Designing a minibinder against ribosomal protein bS20

A lone tryptophan, surrounded by arginines on a helical surface, marked the binding site on the target, small ribosomal subunit protein bS20 from Phycisphaerae. All structures and binding effects described here were predicted by computation, and none was measured.

Target sequence: MALPNNESTKKRVRQTVRRTALNRWRKLRLKTQTQTFESSLRGDDVGEATTQFRRLCRVLDKMSHTPILHRNTAARRKARMHARLKAMQEAAAA

Starting binder, 85 residues: DESDETLNYLVEAVVETGDEEKIKKKAENLPPEHRAAAIVLWSAYSVDDDEFDPKKIMKEIKKATGNMSQDEIYDRLDEIFEKMQ

Folding the sequences together gives this model.
Amino acid sequence: MALPNNESTKKRVRQTVRRTALNRWRKLRLKTQTQTFESSLRGDDVGEATTQFRRLCRVLDKMSHTPILHRNTAARRKARMHARLKAMQEAAAA
Amino acid sequence: DESDETLNYLVEAVVETGDEEKIKKKAENLPPEHRAAAIVLWSAYSVDDDEFDPKKIMKEIKKATGNMSQDEIYDRLDEIFEKMQ
Repeated sequence: MALPNNESTKKRVRQTVRRTALNRWRKLRLKTQTQTFESSLRGDDVGEATTQFRRLCRVLDKMSHTPILHRNTAARRKARMHARLKAMQEAAAA
Repeated sequence: DESDETLNYLVEAVVETGDEEKIKKKAENLPPEHRAAAIVLWSAYSVDDDEFDPKKIMKEIKKATGNMSQDEIYDRLDEIFEKMQ
């Protein structure tokens, strides 16, 4: 996109680009940590999976205070991921 | 603040060129977190959501940040971009 002719419009374009980048960065962080935890569930190291679950919860909580994630969605994801970790823990103990 | 001025410089460069290699060149002498910020800004401006590849972008960010841990990269970029909300 070509730069606008006046400073007010130019300032708005800069703000839009920054906001888009921030939101994209937050989505990337959440997606990456989610994938990292999911990968740890496919392995056999329960300690690693527990560590990655705690990290995922911290990221979910942080993102729930931003526009990219509603707090109810964060709570549901934490509950679902906790259940998966618990299933892994129980399987290892058997 | 100087971090805000640096980010504005990068945003203007991204809007003016749109070219990934030119943006990397403009950021090459900045601190690692700002070099990574340039990549994120370029991707936000030039890459449609449907074409966005998280693995490719994180690979480029790791190249730009050297020995910074992934958690440090995330925290520093979040801090940099949050100042501008």

Binder helices 3, 4 and 5 gathered around that tryptophan, target W25, while helix 1 lay along target R14, V17 and R18. Each step made substitutions in the template, the best binder so far.

1. Carrying F52K+L77F, the binder was predicted to attach far less firmly, and the pair was discarded. Loop residue F52 had rested against target R24, whereas lysine made no lasting contact, perhaps repelled by the like charge. In helix 5, F77 touched target W25 as leucine had. The two effects could not be separated here.

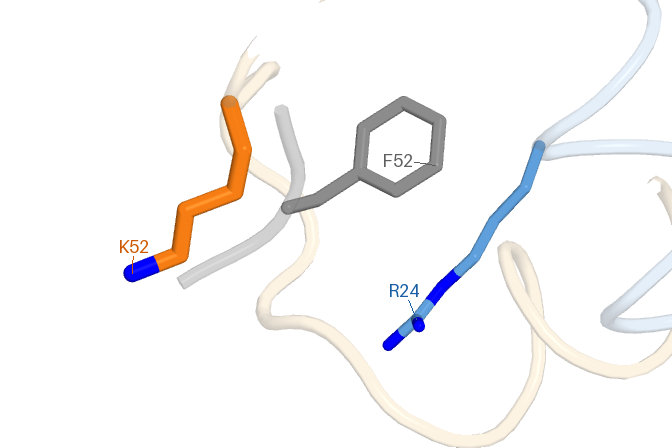
F52K beside target R24, with the old side chain gray, the new one orange and the target blue. The close-ups each come from a single predicted structure, whose polar contacts are dashed; a bond that most other predictions lack is treated as absent in the text.

2. Swapping in E16K+F81Y gave a weaker predicted binder, so the template stayed. Position 16, in helix 1, made no stable contact with either charge. In helix 5, F81 had covered target A21 and L22, but tyrosine kept only L22, making this the likelier cause.

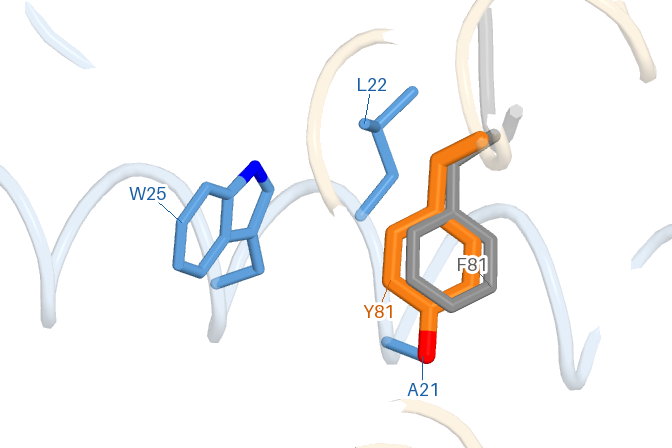
F81Y with target A21, L22 and W25.

3. For D48I+E82A, the model expected binding to hold, and neither was kept. Loop position 48 only grazed target R24 before and after. Alanine removed the salt bridge from E82, in helix 5, to target R26, which suggested that this ion pair was dispensable.

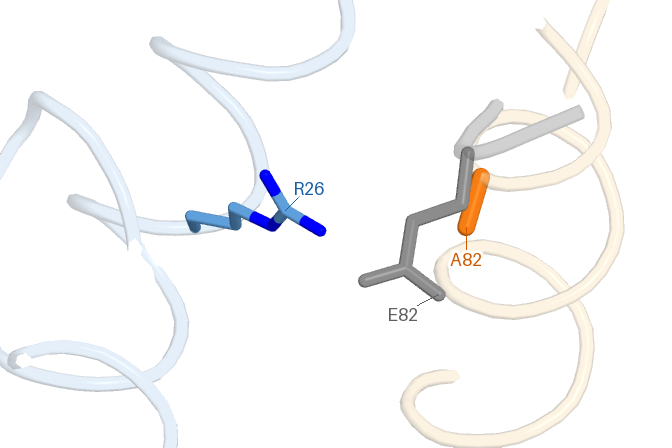
E82A with target R26.

4. When the binder underwent E16L, its complex was predicted to form about as readily, and the template was unchanged. Neither glutamate nor leucine engaged the target consistently, so the added hydrophobic surface apparently found nothing to cover.

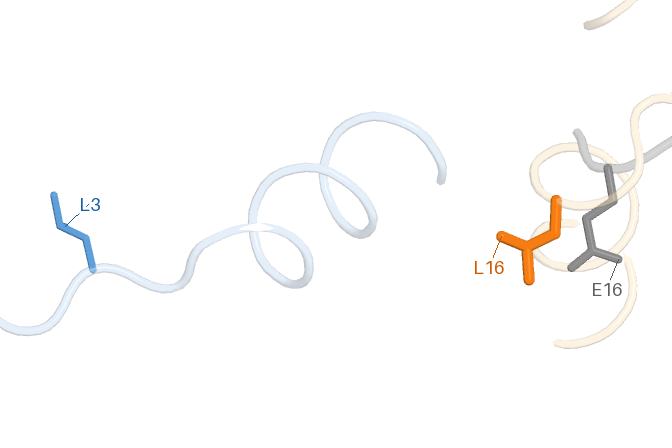
E16L with target L3.

5. Predicted binding under E82W was impaired, and the substitution was dropped. Tryptophan gave up the salt bridge to target R26 and merely brushed it. Binder I61 and I73 also lost touch with target W25, and binder D75 with R29. Since the pair containing E82A had been tolerated, bulk seemed a better explanation than lost charge.

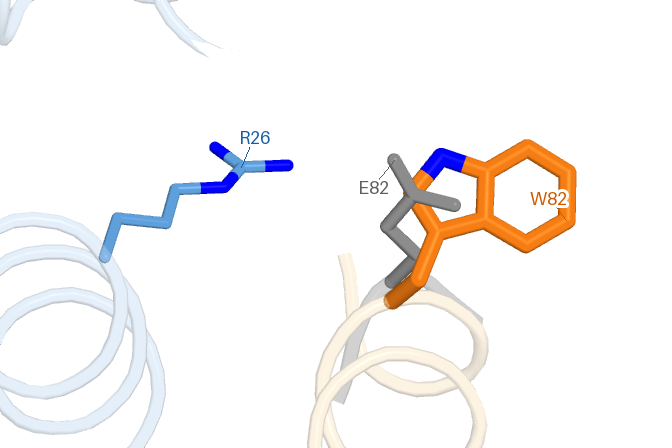
E82W with target R26.

6. Carrying D49E+E79A, the binder was expected to attach with about equal firmness, and the template stood. The longer acid at loop position 49 preserved the salt bridge to target R24. Position 79, in helix 5, stayed out of the interface either way.

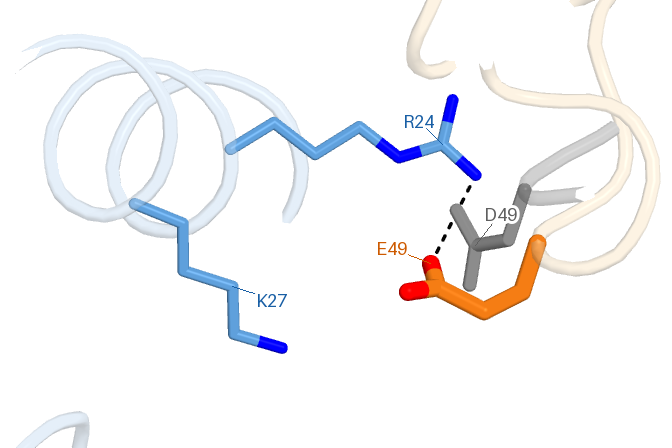
D49E with target R24 and K27.

7. Swapping in V47K left predicted binding much like the template's, and it was not adopted. Valine and lysine both formed a hydrogen bond to target R24 through the loop's backbone. Such a bond needs no particular side chain, which probably explained the tolerance.

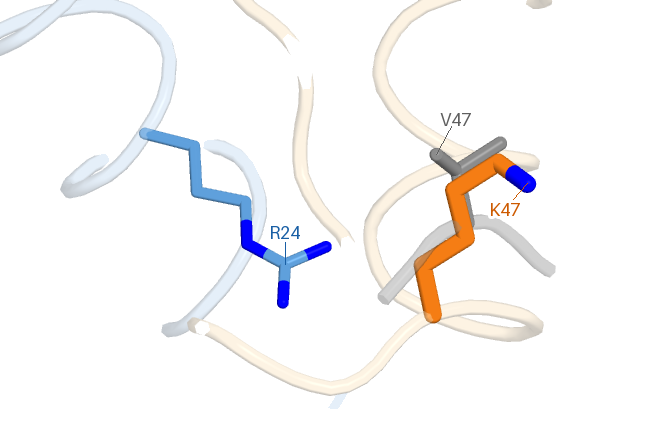
V47K with target R24.

8. For F81Y alone, the model expected binding to fall, so phenylalanine remained. As in step 2, tyrosine held target L22 but lost A21. Its hydroxyl lengthens the ring and is costly to bury without a partner, plausibly a poor match for this nonpolar patch.

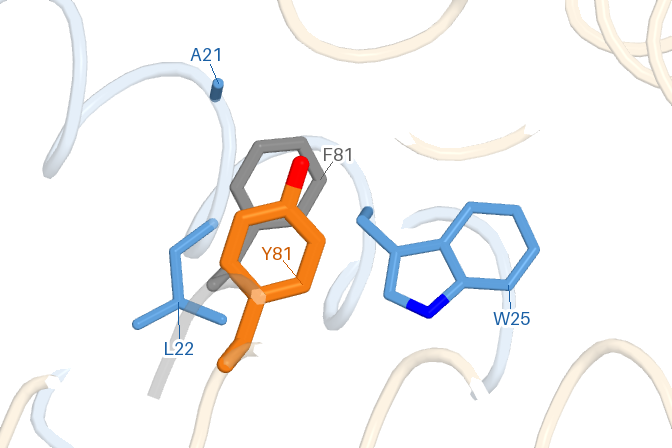
F81Y with target A21, L22 and W25.

9. With F81M, the complex was predicted to form far more readily, and this design became the template. Methionine retained target A21 and L22 and also reached W25. Its flexible, unbranched chain probably followed the surface better than a rigid ring could. Elsewhere, binder E16 gained a salt bridge to target K10 and binder S43 another hydrogen bond to R24, while binder E12 lost its bridge to R14.

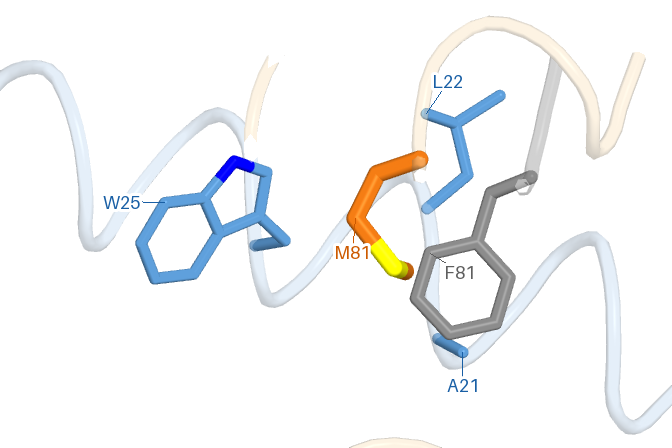
F81M with target A21, L22 and W25.

10. Predicted binding under E16R+I61F was severely impaired, and both were rejected. Arginine removed the new salt bridge to target K10, placing a positive charge on a binder facing a basic surface. In helix 4, I61 had grazed target W25, and phenylalanine lost even that. Either substitution could have been responsible.

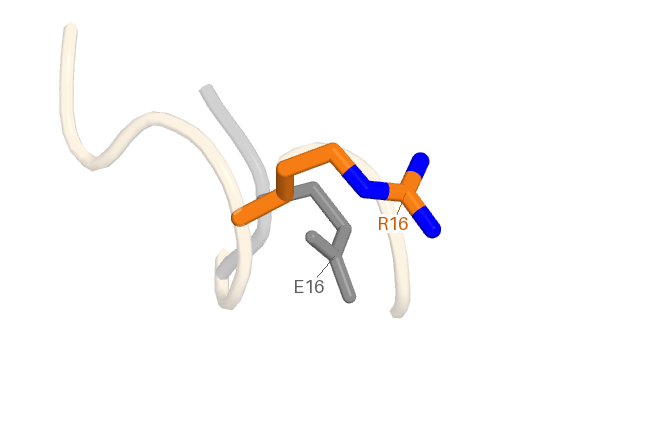
E16R, with the old binder laid onto the new pose and no target residue near enough to draw.

11. Carrying Y74W+E82Y, the binder was predicted to attach far less firmly, and the template was retained. In helix 5, W74 kept the tyrosine's contacts with target W25, R29 and T32 and added L28. Y82 lost the glutamate's bridge to target R26 and its contact with K62. A large ring at 82 echoed step 5, although W74 could not be cleared.

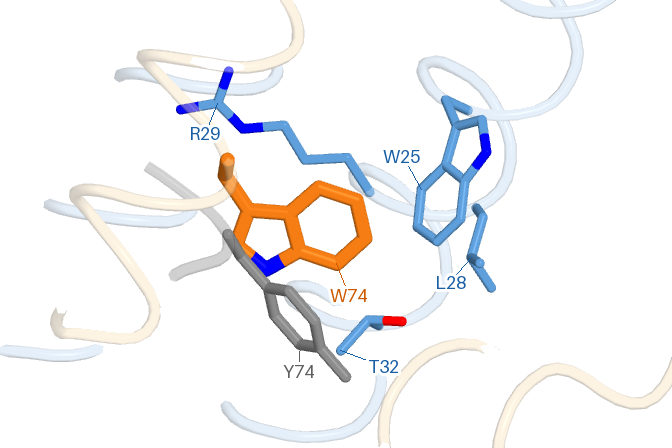
Y74W with target W25, L28, R29 and T32.

12. Swapping in V15E+F52E produced a weaker predicted binder, which was set aside. V15, in helix 1, had nestled against target V13 and R14, which glutamate scarcely reached. E52 stayed against target R24 and added a salt bridge. Complementary charge evidently did not make up for whatever the pair cost, possibly nonpolar burial.

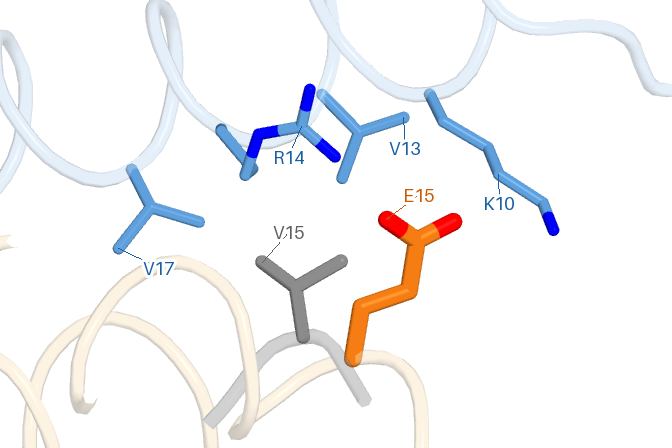
V15E with target K10, V13, R14 and V17.

13. For Y74L+D75Q, the model expected binding to hold, and the template did not change. Leucine kept target W25 and T32 but lost R29. Glutamine gave up the aspartate's salt bridges to target R29, R55 and R58. The contacts did not readily explain this tolerance, though exposed ion pairs often contribute little because water competes for them.

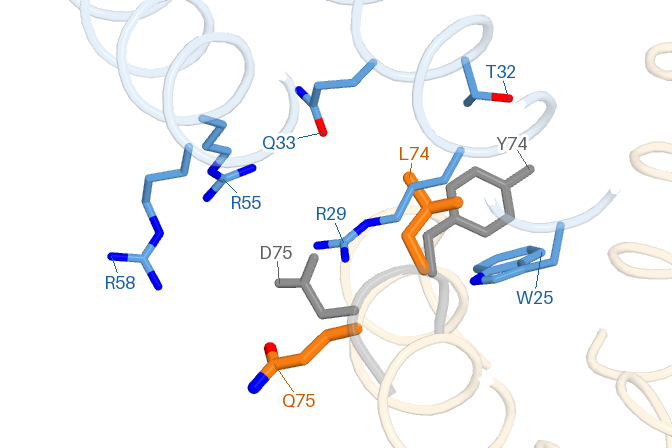
Y74L+D75Q with target W25, R29, T32, R55 and R58.

14. When the binder underwent K83A+Q85R, its complex was predicted to form far less readily, and neither was carried forward. K83, late in helix 5, had only skimmed target R18, and alanine lost that contact. Terminal Q85 had lain against target L22, whereas arginine sat near R26. Repulsion between these arginines was a plausible, though unisolated, cause.

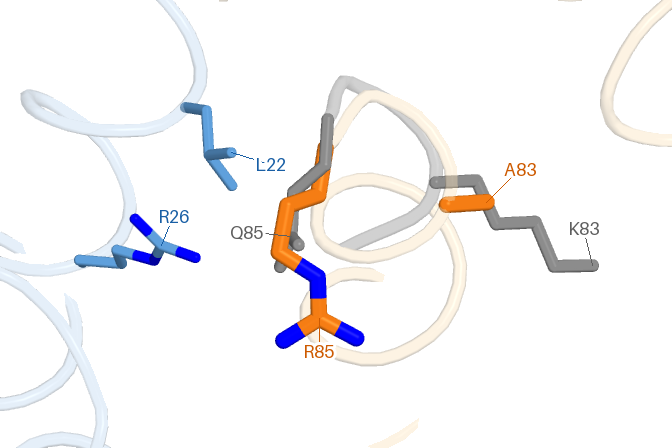
Q85R+K83A with target L22 and R26.

15. Predicted binding under M81V was greatly impaired, so methionine stayed. Valine touched target L22 but lost A21 and W25. Short and branched near the backbone, it probably could not span the patch, and it is also a poorer helix former.

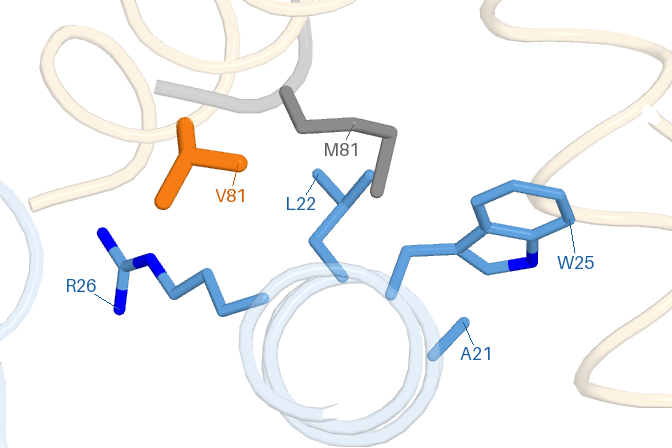
M81V with target A21, L22, W25 and R26.

16. Carrying A44E, the binder was expected to attach less firmly, and alanine was kept. In helix 3, A44 had fitted against target V17, T20 and A21. Glutamate gained a hydrogen bond to T20 and a salt bridge to R24, but lost V17. The binder also moved, and V15 and E16 left their target partners. This close approach seemed to need a small side chain.

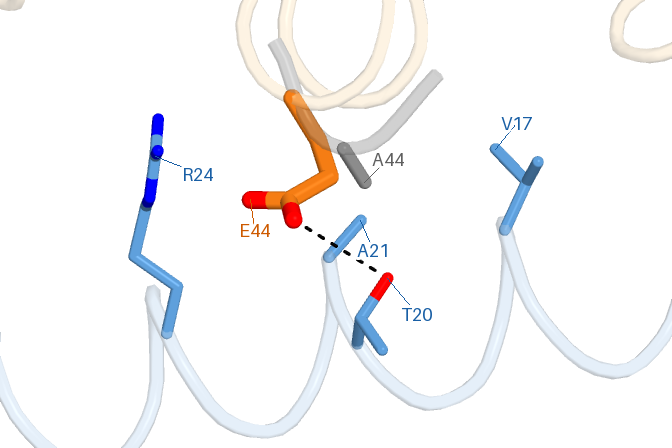
A44E with target V17, T20, A21 and R24.

17. Swapping in S43E+M84L gave a stronger predicted binder, which became the template. In helix 3, E43 kept the backbone hydrogen bond to target R24 but lost the serine's additional one. In helix 5, L84 retained the methionine's contacts with target R18 and L22 and added a backbone hydrogen bond to R18. Better seating of the helix end or extra negative charge might have helped, but neither substitution was tested alone.

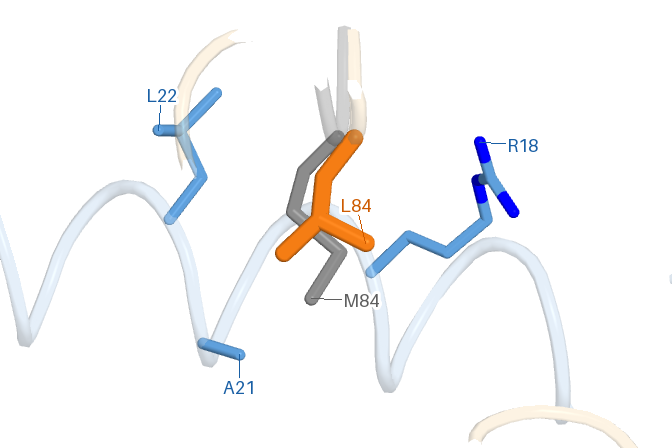
M84L with target R18, A21 and L22.

18. For L77F, the model expected binding to fall sharply, and leucine remained. Phenylalanine still met target W25, but the binder repositioned, separating V15 from target R14 and E16 from K10. The larger ring probably crowded the tryptophan, which could also account for step 1.

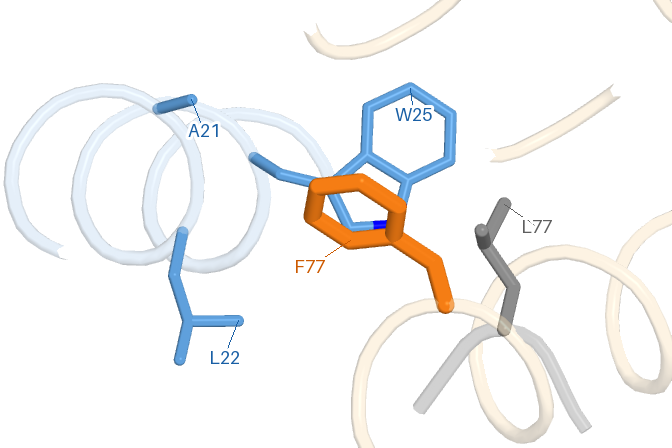
L77F with target A21, L22 and W25, the old binder laid onto the new pose.

The best design overall was that of step 17, carrying S43E+F81M+M84L. Its interface was modelled with confidence, and its predicted binding was far better than the starting binder's.

Final sequence: DESDETLNYLVEAVVETGDEEKIKKKAENLPPEHRAAAIVLWEAYSVDDDEFDPKKIMKEIKKATGNMSQDEIYDRLDEIMEKLQ

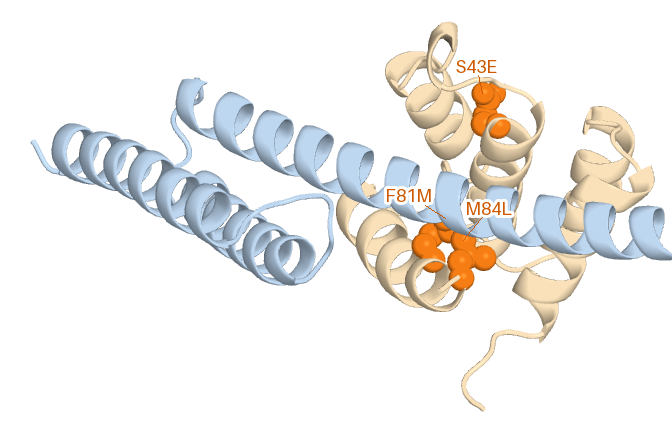
The final complex, with the target pale blue, the binder pale orange and the side chains that differ from the start as orange spheres.

The predictions favored a close nonpolar fit around target A21, L22 and W25. Binder position 81 did best with flexible methionine, ahead of phenylalanine, tyrosine and valine. Position 77 preferred leucine to phenylalanine, and 44 preferred alanine to glutamate. Leucine at 84 and glutamate at 43 were favored as a pair. V15 and F52 also seemed worth keeping, although they were only replaced in combination with other substitutions.

Around this core, the favored design met the target's basic residues with acids: binder E16 at K10, D49 at R24, D71 at R55, and D75 and D78 at R29. Some salt bridges, those of D75 and E82, appeared expendable, and adding one did not guarantee a gain. The predictions argued against large rings at 77 and 82, a bulky charged residue at 44 and, more tentatively, new positive charges at 52 and 85, facing the target's arginines.